# Mutating a nanobody against an AsnC family regulator

The target is an AsnC family transcriptional regulator from Rhodobacterales.

Target sequence: MQCVFIQLQCEIGKTYDVAEAIVFREFHSEIYSTSGNFDLLIKAYVPDGDDIGRFVDVNLSGIDGIVRSYTTLTFKAF

Starting nanobody, numbered sequentially along the chain: QVQLVESVGGLVQPGDSLRLSCAASGPGVGRYSMAWFRQVPGKEREFVSHINRKGKSTYADSVEGRFTISRDSAKRTVYLQMNTLAPEDTAAYYCAAKRLRVDIGRIGKADESWGQGTLVTVSS

The two are predicted to dock like this:
């Protein structure tokens, strides 16, 4: 498993609707509402050998209210 | 705690349609969003569809265009209309209810209920 962090910018007023859709998809380990340029931060684990970009695309597909996403890969936990 | 009871599933042929229902009872049922999941033995359960308290629905890519989730006006029954069924749709189907809570910046599910599951078999 590889740990990734996904940040989402949401349409105004849709942050919690987006968060709920993500929670039902059950790919997240943790999810937070955040301040700054993004509205949600998602921690997820991607199976080794899976395409990380496709993993994100598939799990966010069909969720209304996402403006953009940004995925950060991790290499080592300290 | 909301209690969930699914309808009886069935054995159908490829291309057939089947409609599942899930009756919800208990305090505050209208505050829950509802979903369908499915599970093939030996695999992780798979998201199928979700309908929120405002009636907005979302679908997994594998079922979009074929399946439709809906909820009655009293919010006590959720349905899954499954069209153009194929053998790969064979699974145990579970109804779920979740009420989302936010705790100190972290979004968590405060309450969660699951139905007993109902088997849908599409012959190969």
């Amino acid at each position: 498993m590889q740990c990734v962090f996904i940040q989402l910018q949401c349409e105004i007023g849709k942050t919690y609707d987006v968060a709920e859709a993500i929670v039902f998809r059950e790919f997240h380990s943790e999810i937070y509402s955040t301040s700054g340029n993004f509205d949600l931060l998602i921690k997820a684990y991607v199976p080794d050998g899976d395409d990380i970009g496709r993993f994100v695309d598939v799990n966010l597909s069909g969720i209304d209210g996402i403006v953009r996403s940004y995925t950060t890969l991790t290499f080592k936990a300290f | 705690q909301v209690q969930l009871v699914e309808s009886v599933g069935g054995l159908v042929q490829p291309g057939d349609s089947l409609r599942l229902s899930c009756a919800a009872s208990g305090p505050g049922v209208g505050r829950y969003s509802m979903a369908w999941f499915r599970q093939v033995p030996g695999k992780e359960r798979e998201f199928v569809s979700h309908i929120n308290r405002k009636g907005k629905s979302t679908y997994a890519d594998s079922v979009e265009g074929r399946f439709t989730i809906s909820r009655d006006s009293a919010k006590r029954t959720v349905y899954l209309q499954m069209n153009t069924l194929a053998p790969e749709d064979t699974a145990a189907y579970y109804c779920a209810a979740k009420r989302l809570r936010v705790d100190i910046g972290r979004i968590g599910k405060a309450d969660e209920s699951w139905g007993q599951g109902t088997l849908v078999t599409v012959s190969s």

All structures and binding effects here are computed, not measured.

## G105T

G105, in the nanobody's CDR3, makes a backbone-to-backbone hydrogen bond with the target's strand residue S33. Scoring places G105T below the baseline, our starting design, in predicted binding. Threonine rests against target Y32, but the hydrogen bond is gone. Its branched side chain may keep the backbones from pairing.

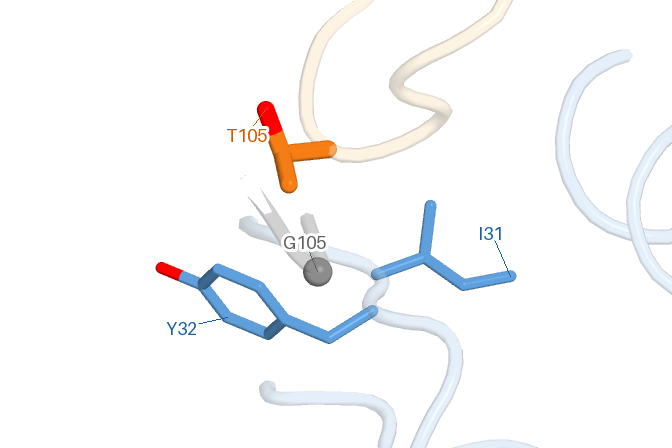
G105T near target I31 and Y32, with the old binder overlaid on the new pose (old side chain gray, new orange, target residues blue). These views use one predicted model apiece and draw its polar contacts as dashes; some don't hold up in repeat predictions, and the text doesn't count them.

## H50L

H50, in CDR2, hydrogen-bonds to E20 on a target helix and lies against E20, A21 and F24. The predicted consequence of H50L is a large loss, with no reliable binding pose. Leucine cannot hydrogen-bond to the glutamate, which probably matters here.

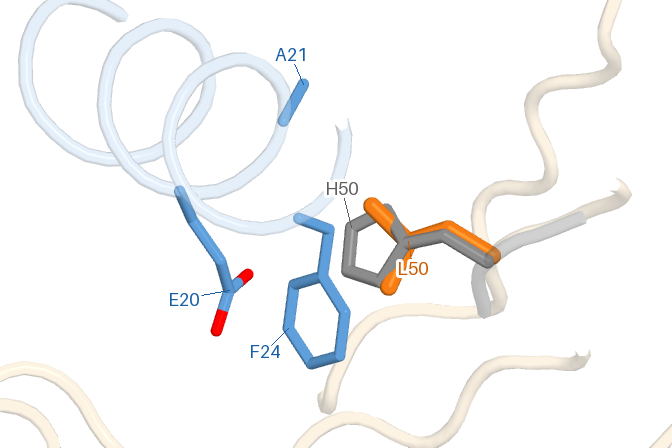
H50L with target E20, A21 and F24.

## S33P, H50Y and G105S

The nanobody's own S33, in CDR1, bonds to target E20 and touches F24, much like H50, while G105 pairs with the target strand. Engineered into the baseline, S33P, H50Y and G105S loosen predicted binding. Tyrosine keeps the histidine's contacts, but proline gives up the bond to E20 and S105 loses hold of the strand. The blame cannot be assigned to any one mutation.

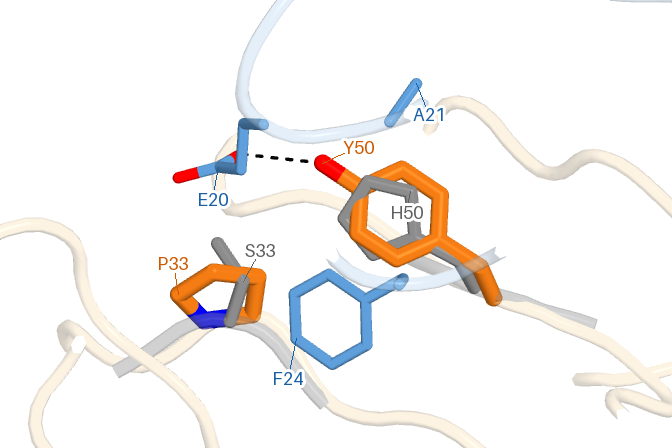
H50Y and S33P with target E20, A21 and F24.

## N52D

N52, in CDR2, only grazes target D17 and E20. Scoring puts N52D far below the baseline in predicted binding, and no dependable pose emerges. Aspartate is nearly the same shape as asparagine, so the likely problem is a negative charge beside these acids.

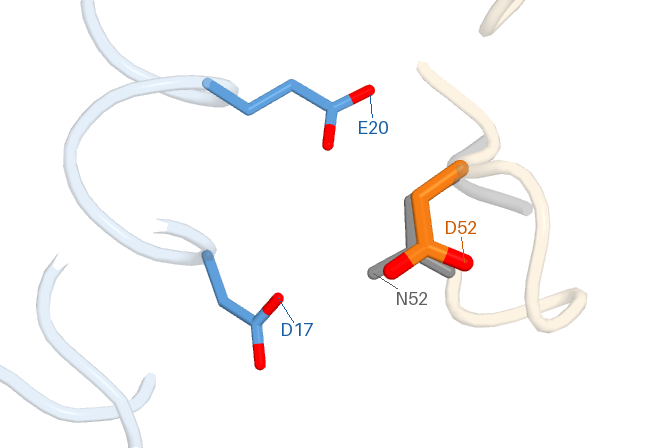
N52D with target D17 and E20.

## I107Y

I107, in CDR3, sits against target Y16, A19 and I31 and pairs with the I31 backbone. For complex formation, I107Y means a predicted loss. Tyrosine keeps the backbone bond but trades packing on I31 for target S33 and L40. The ring may fit this hollow between helix and strand less snugly.

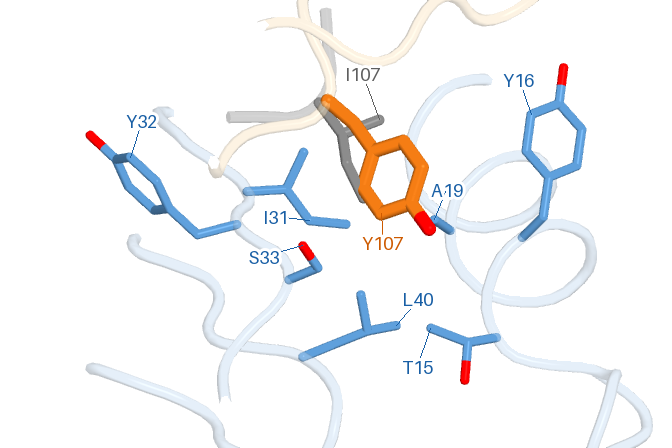
I107Y among target Y16, A19, I31, S33 and L40.

## S33G

Nanobody S33 hydrogen-bonds to target E20 and touches F24. Built into the baseline, S33G greatly tightens predicted binding, and this mutant becomes the new baseline. Glycine hardly touches either residue, so the contacts don't explain the gain. Removing the side chain may let the target helix settle closer, or let CDR1 relax.

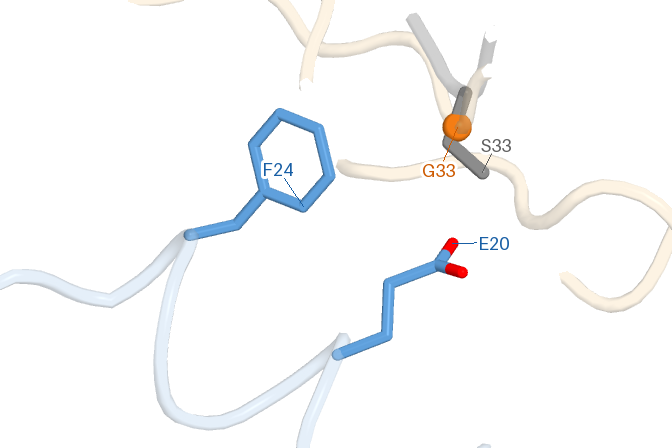
Nanobody S33G with target E20 and F24.

## G33D, A35Y and T58I

In CDR1, G33 skims target E20 and F24 while A35 rests on F24. In CDR2, T58 touches target G62. G33D, A35Y and T58I together score far below the baseline in predicted binding, without a trustworthy pose. Aspartate could repel E20 and tyrosine could crowd F24, but neither is tested alone.

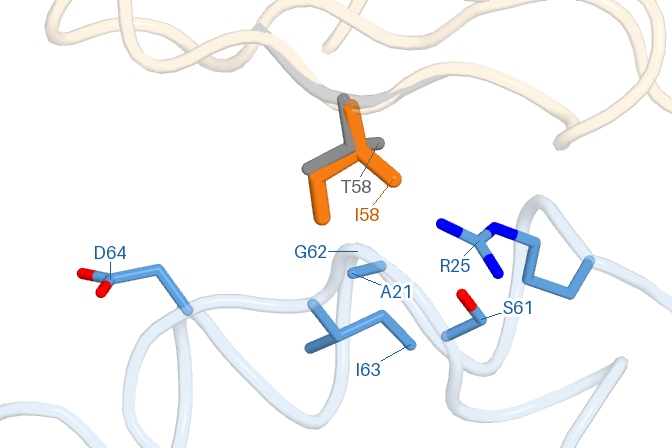
T58I, overlaid on the earlier design's pose, near target A21, R25 and S61 through D64.

## L100D

L100, in CDR3, covers A19, E20 and V23 on the target helix. The computed effect of L100D is a large loss of binding. Aspartate brings a like charge close to E20, and nanobody G105, R106 and I107 lose their backbone bonds or packing along the target strand. Repulsion and lost hydrophobic contact plausibly dislodge that stretch of loop.

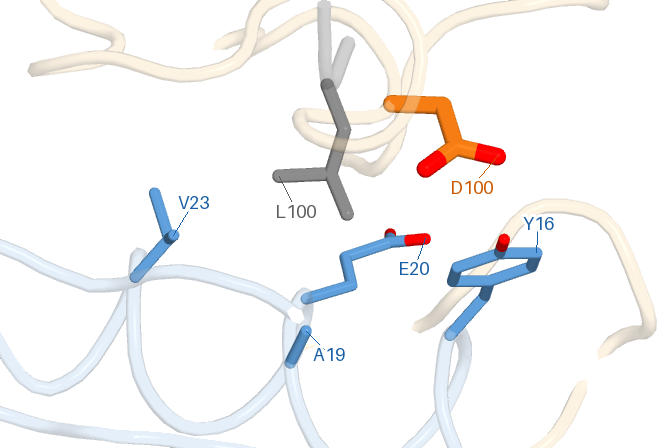
L100D with target Y16, A19, E20 and V23.

## A35P

Nanobody A35 lies against target F24. Introduced into the baseline, A35P sharply weakens predicted binding. Proline scarcely reaches F24, nanobody F37 loses that ring, and H50 lets go of target E20. Proline probably distorts the strand supporting this surface, and new salt bridges from nanobody K56 and K109 don't compensate.

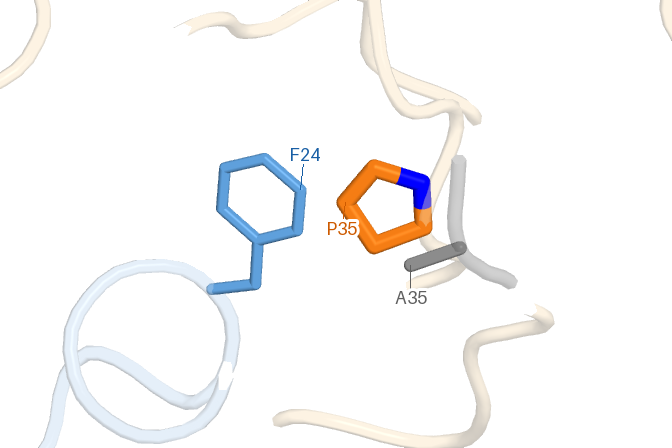
A35P beside target F24.

## K98N

K98, in CDR3, leans on target F24 and forms a salt bridge with E26. Scoring leaves K98N far below the baseline in predicted binding. Asparagine still touches F24, but the salt bridge disappears, which suggests that this position needs a positive charge.

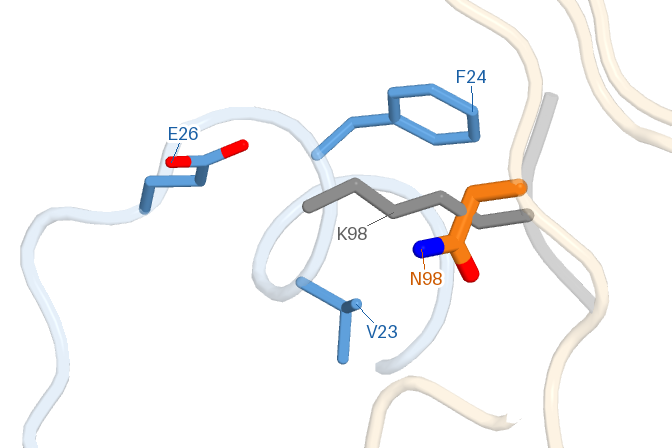
K98N with target V23, F24 and E26.

## G33S, I51T and K56T

Nanobody G33 brushes target E20 and F24. In CDR2, I51 has no lasting target contact, and K56 touches target D64. G33S, I51T and K56T bring a large predicted loss. Serine regains its bond to E20, while neither threonine holds the target. Undoing S33G is the likeliest cause, though the others may contribute.

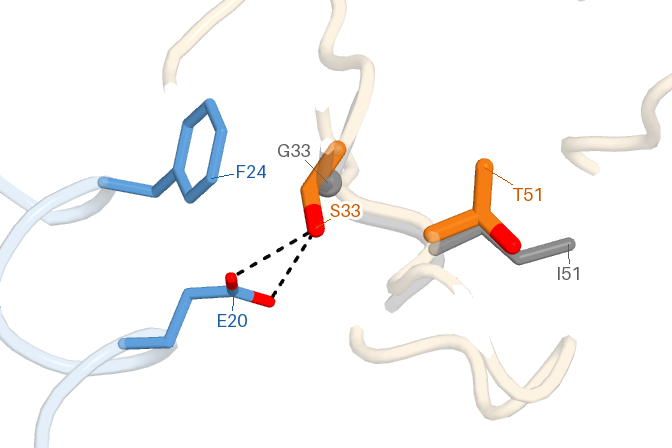
Nanobody G33S and I51T with target E20 and F24.

## I51T

This mutant changes only I51, which stays clear of the target. Engineered into the baseline, I51T roughly preserves predicted binding and is not kept. Threonine makes no steady contact either. The previous loss therefore probably comes from G33S, K56T or both.

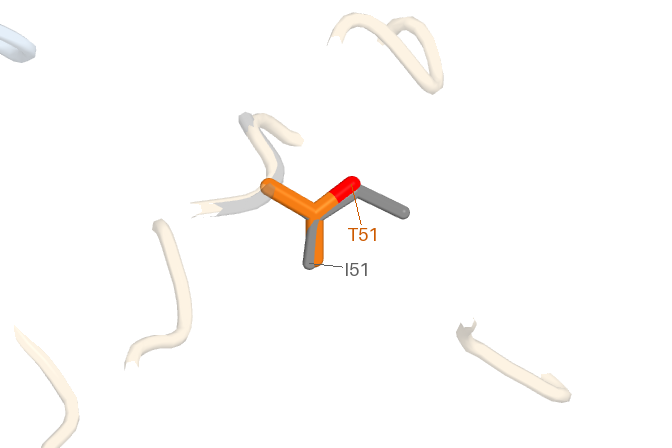
I51T, with no target residue near enough to draw.

## K109V

K109, in CDR3, has no consistent contact with the target. Scoring places K109V above the baseline in predicted binding, and it is carried forward. Valine just brushes target V23, while nanobody L100 loses contact with A19. A small hydrophobic residue may suit this edge, but the contacts explain little.

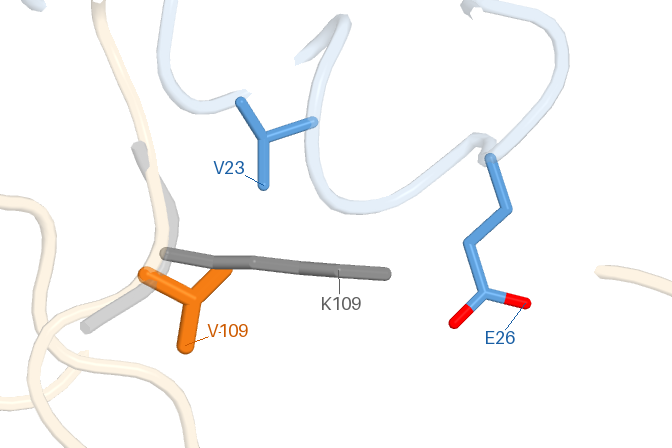
K109V with target V23 and E26.

## K98R

Nanobody K98 touches target F24 and pairs with E26. K98R makes essentially no predicted difference, so the baseline stands. Arginine keeps both interactions and adds a hydrogen bond to the target's V23 backbone, while contacts elsewhere come and go. Either positive residue seems to serve.

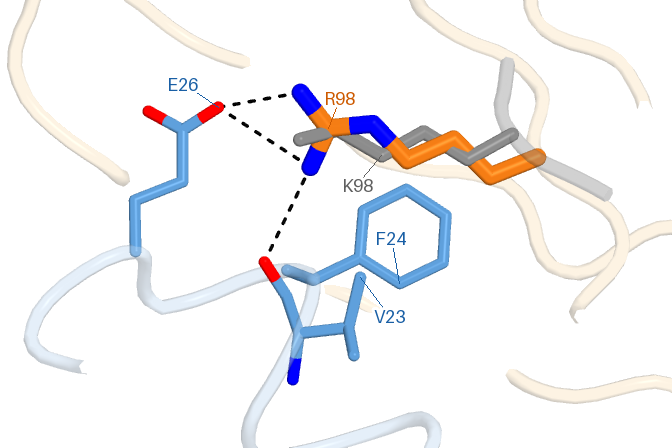
K98R with target V23, F24 and E26.

## L100Q

Nanobody L100 now rests on target E20 and V23. Placed in the baseline, L100Q loosens predicted binding. Glutamine keeps E20 but loses V23. The penalty is milder than with aspartate, consistent with a preference for a hydrophobic side chain and an added cost for negative charge.

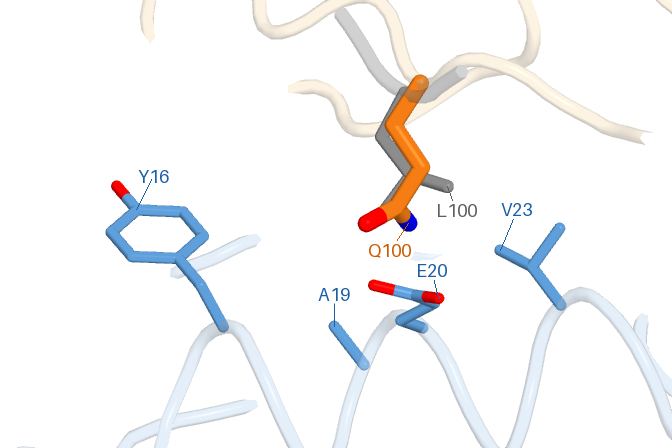
L100Q with target Y16, A19, E20 and V23.

## G105S

Nanobody G105 bonds to the backbone of target S33. By itself, G105S scores about level with the baseline in predicted binding and is not adopted. The backbone bond survives this time, unlike in the earlier combination. A small, unbranched side chain apparently can fit where threonine does not.

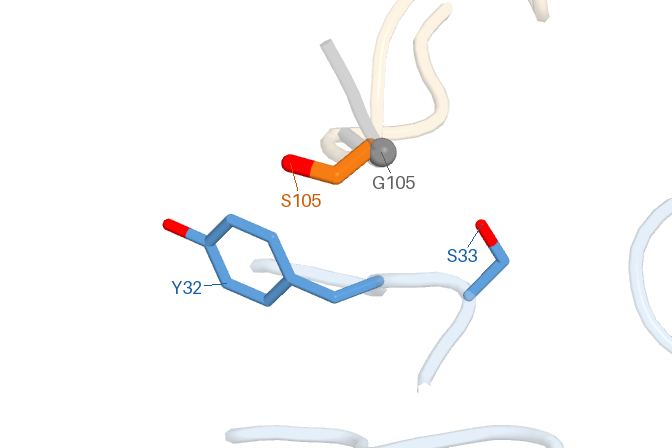
G105S with target Y32 and S33.

## T58N, K98R and I104D

Nanobody T58 touches target G62, K98 engages F24 and E26, and I104 in CDR3 makes no steady contact. The predicted result of T58N, K98R and I104D is a gain, and all three join the baseline. N58 hydrogen-bonds to target R25, R98 again reaches the V23 backbone, and D104 stays off the target. Since K98R alone is neutral, the gain probably needs at least one of the others.

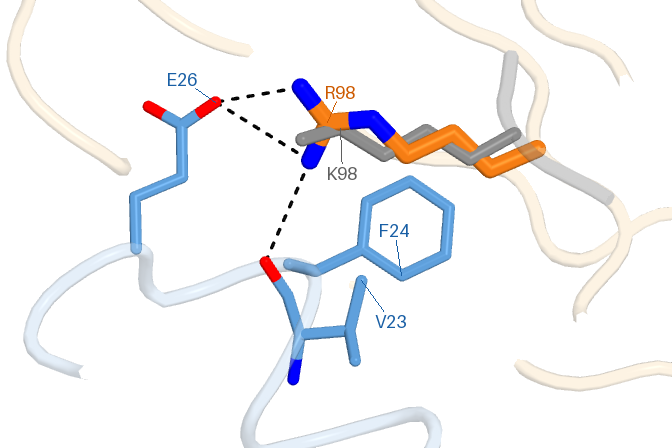
K98R, within this triple mutant, with target V23, F24 and E26.

## K56T, N58Y and I107M

Nanobody K56 touches target D64, N58 bonds to R25, and I107 lies against A19 and the strand from I31 to S33. Engineered into the baseline, K56T, N58Y and I107M greatly loosen predicted binding. Methionine keeps the isoleucine's contacts, but T56 leaves D64, and Y58 swaps the R25 bond for packing on target A21 and I63. The CDR2 changes look more suspect, though none is isolated.

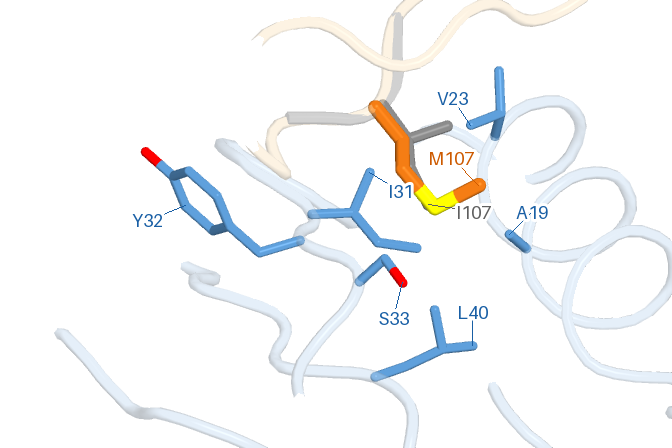
I107M among target A19, V23, I31, Y32, S33 and L40.

## The final design

The best design carries S33G, T58N, K98R, I104D and K109V. It is predicted to bind far better than the starting nanobody, with a confidently modelled interface.

Final sequence: QVQLVESVGGLVQPGDSLRLSCAASGPGVGRYGMAWFRQVPGKEREFVSHINRKGKSNYADSVEGRFTISRDSAKRTVYLQMNTLAPEDTAAYYCAARRLRVDDGRIGVADESWGQGTLVTVSS

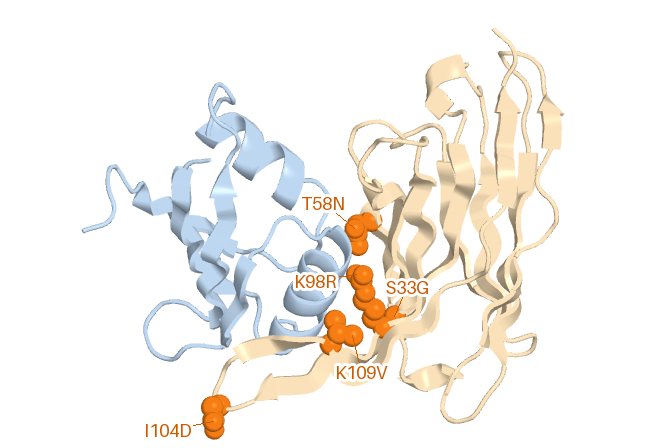
The final complex, with the target pale blue, the nanobody pale orange and side chains that differ from the start as orange spheres.

## What this target wants

The predictions favor a binder that cups target F24, here with A35, F37, F47, H50 and R98. Position 33 of the nanobody does best as glycine, even at the cost of a hydrogen bond, and position 35 should avoid proline.

The target's acidic surface favors hydrogen-bond donors and positive charges. Keep histidine at nanobody position 50 for target E20, and lysine or arginine at 98 for E26. Nanobody R45, R53 and K54 also form modelled salt bridges, though they are never mutated. Avoid aspartate at 52 and 100, close to target E20.

Along the target strand from I31 to S33, the predictions favor backbone pairing with CDR3, with glycine or serine at 105 rather than threonine, and isoleucine at 107 rather than tyrosine. Leucine at 100 and valine at 109 suit the surface around target V23. Lysine at 56 and asparagine at 58, facing target D64 and R25, also look worth keeping, though that evidence comes only from combined mutations.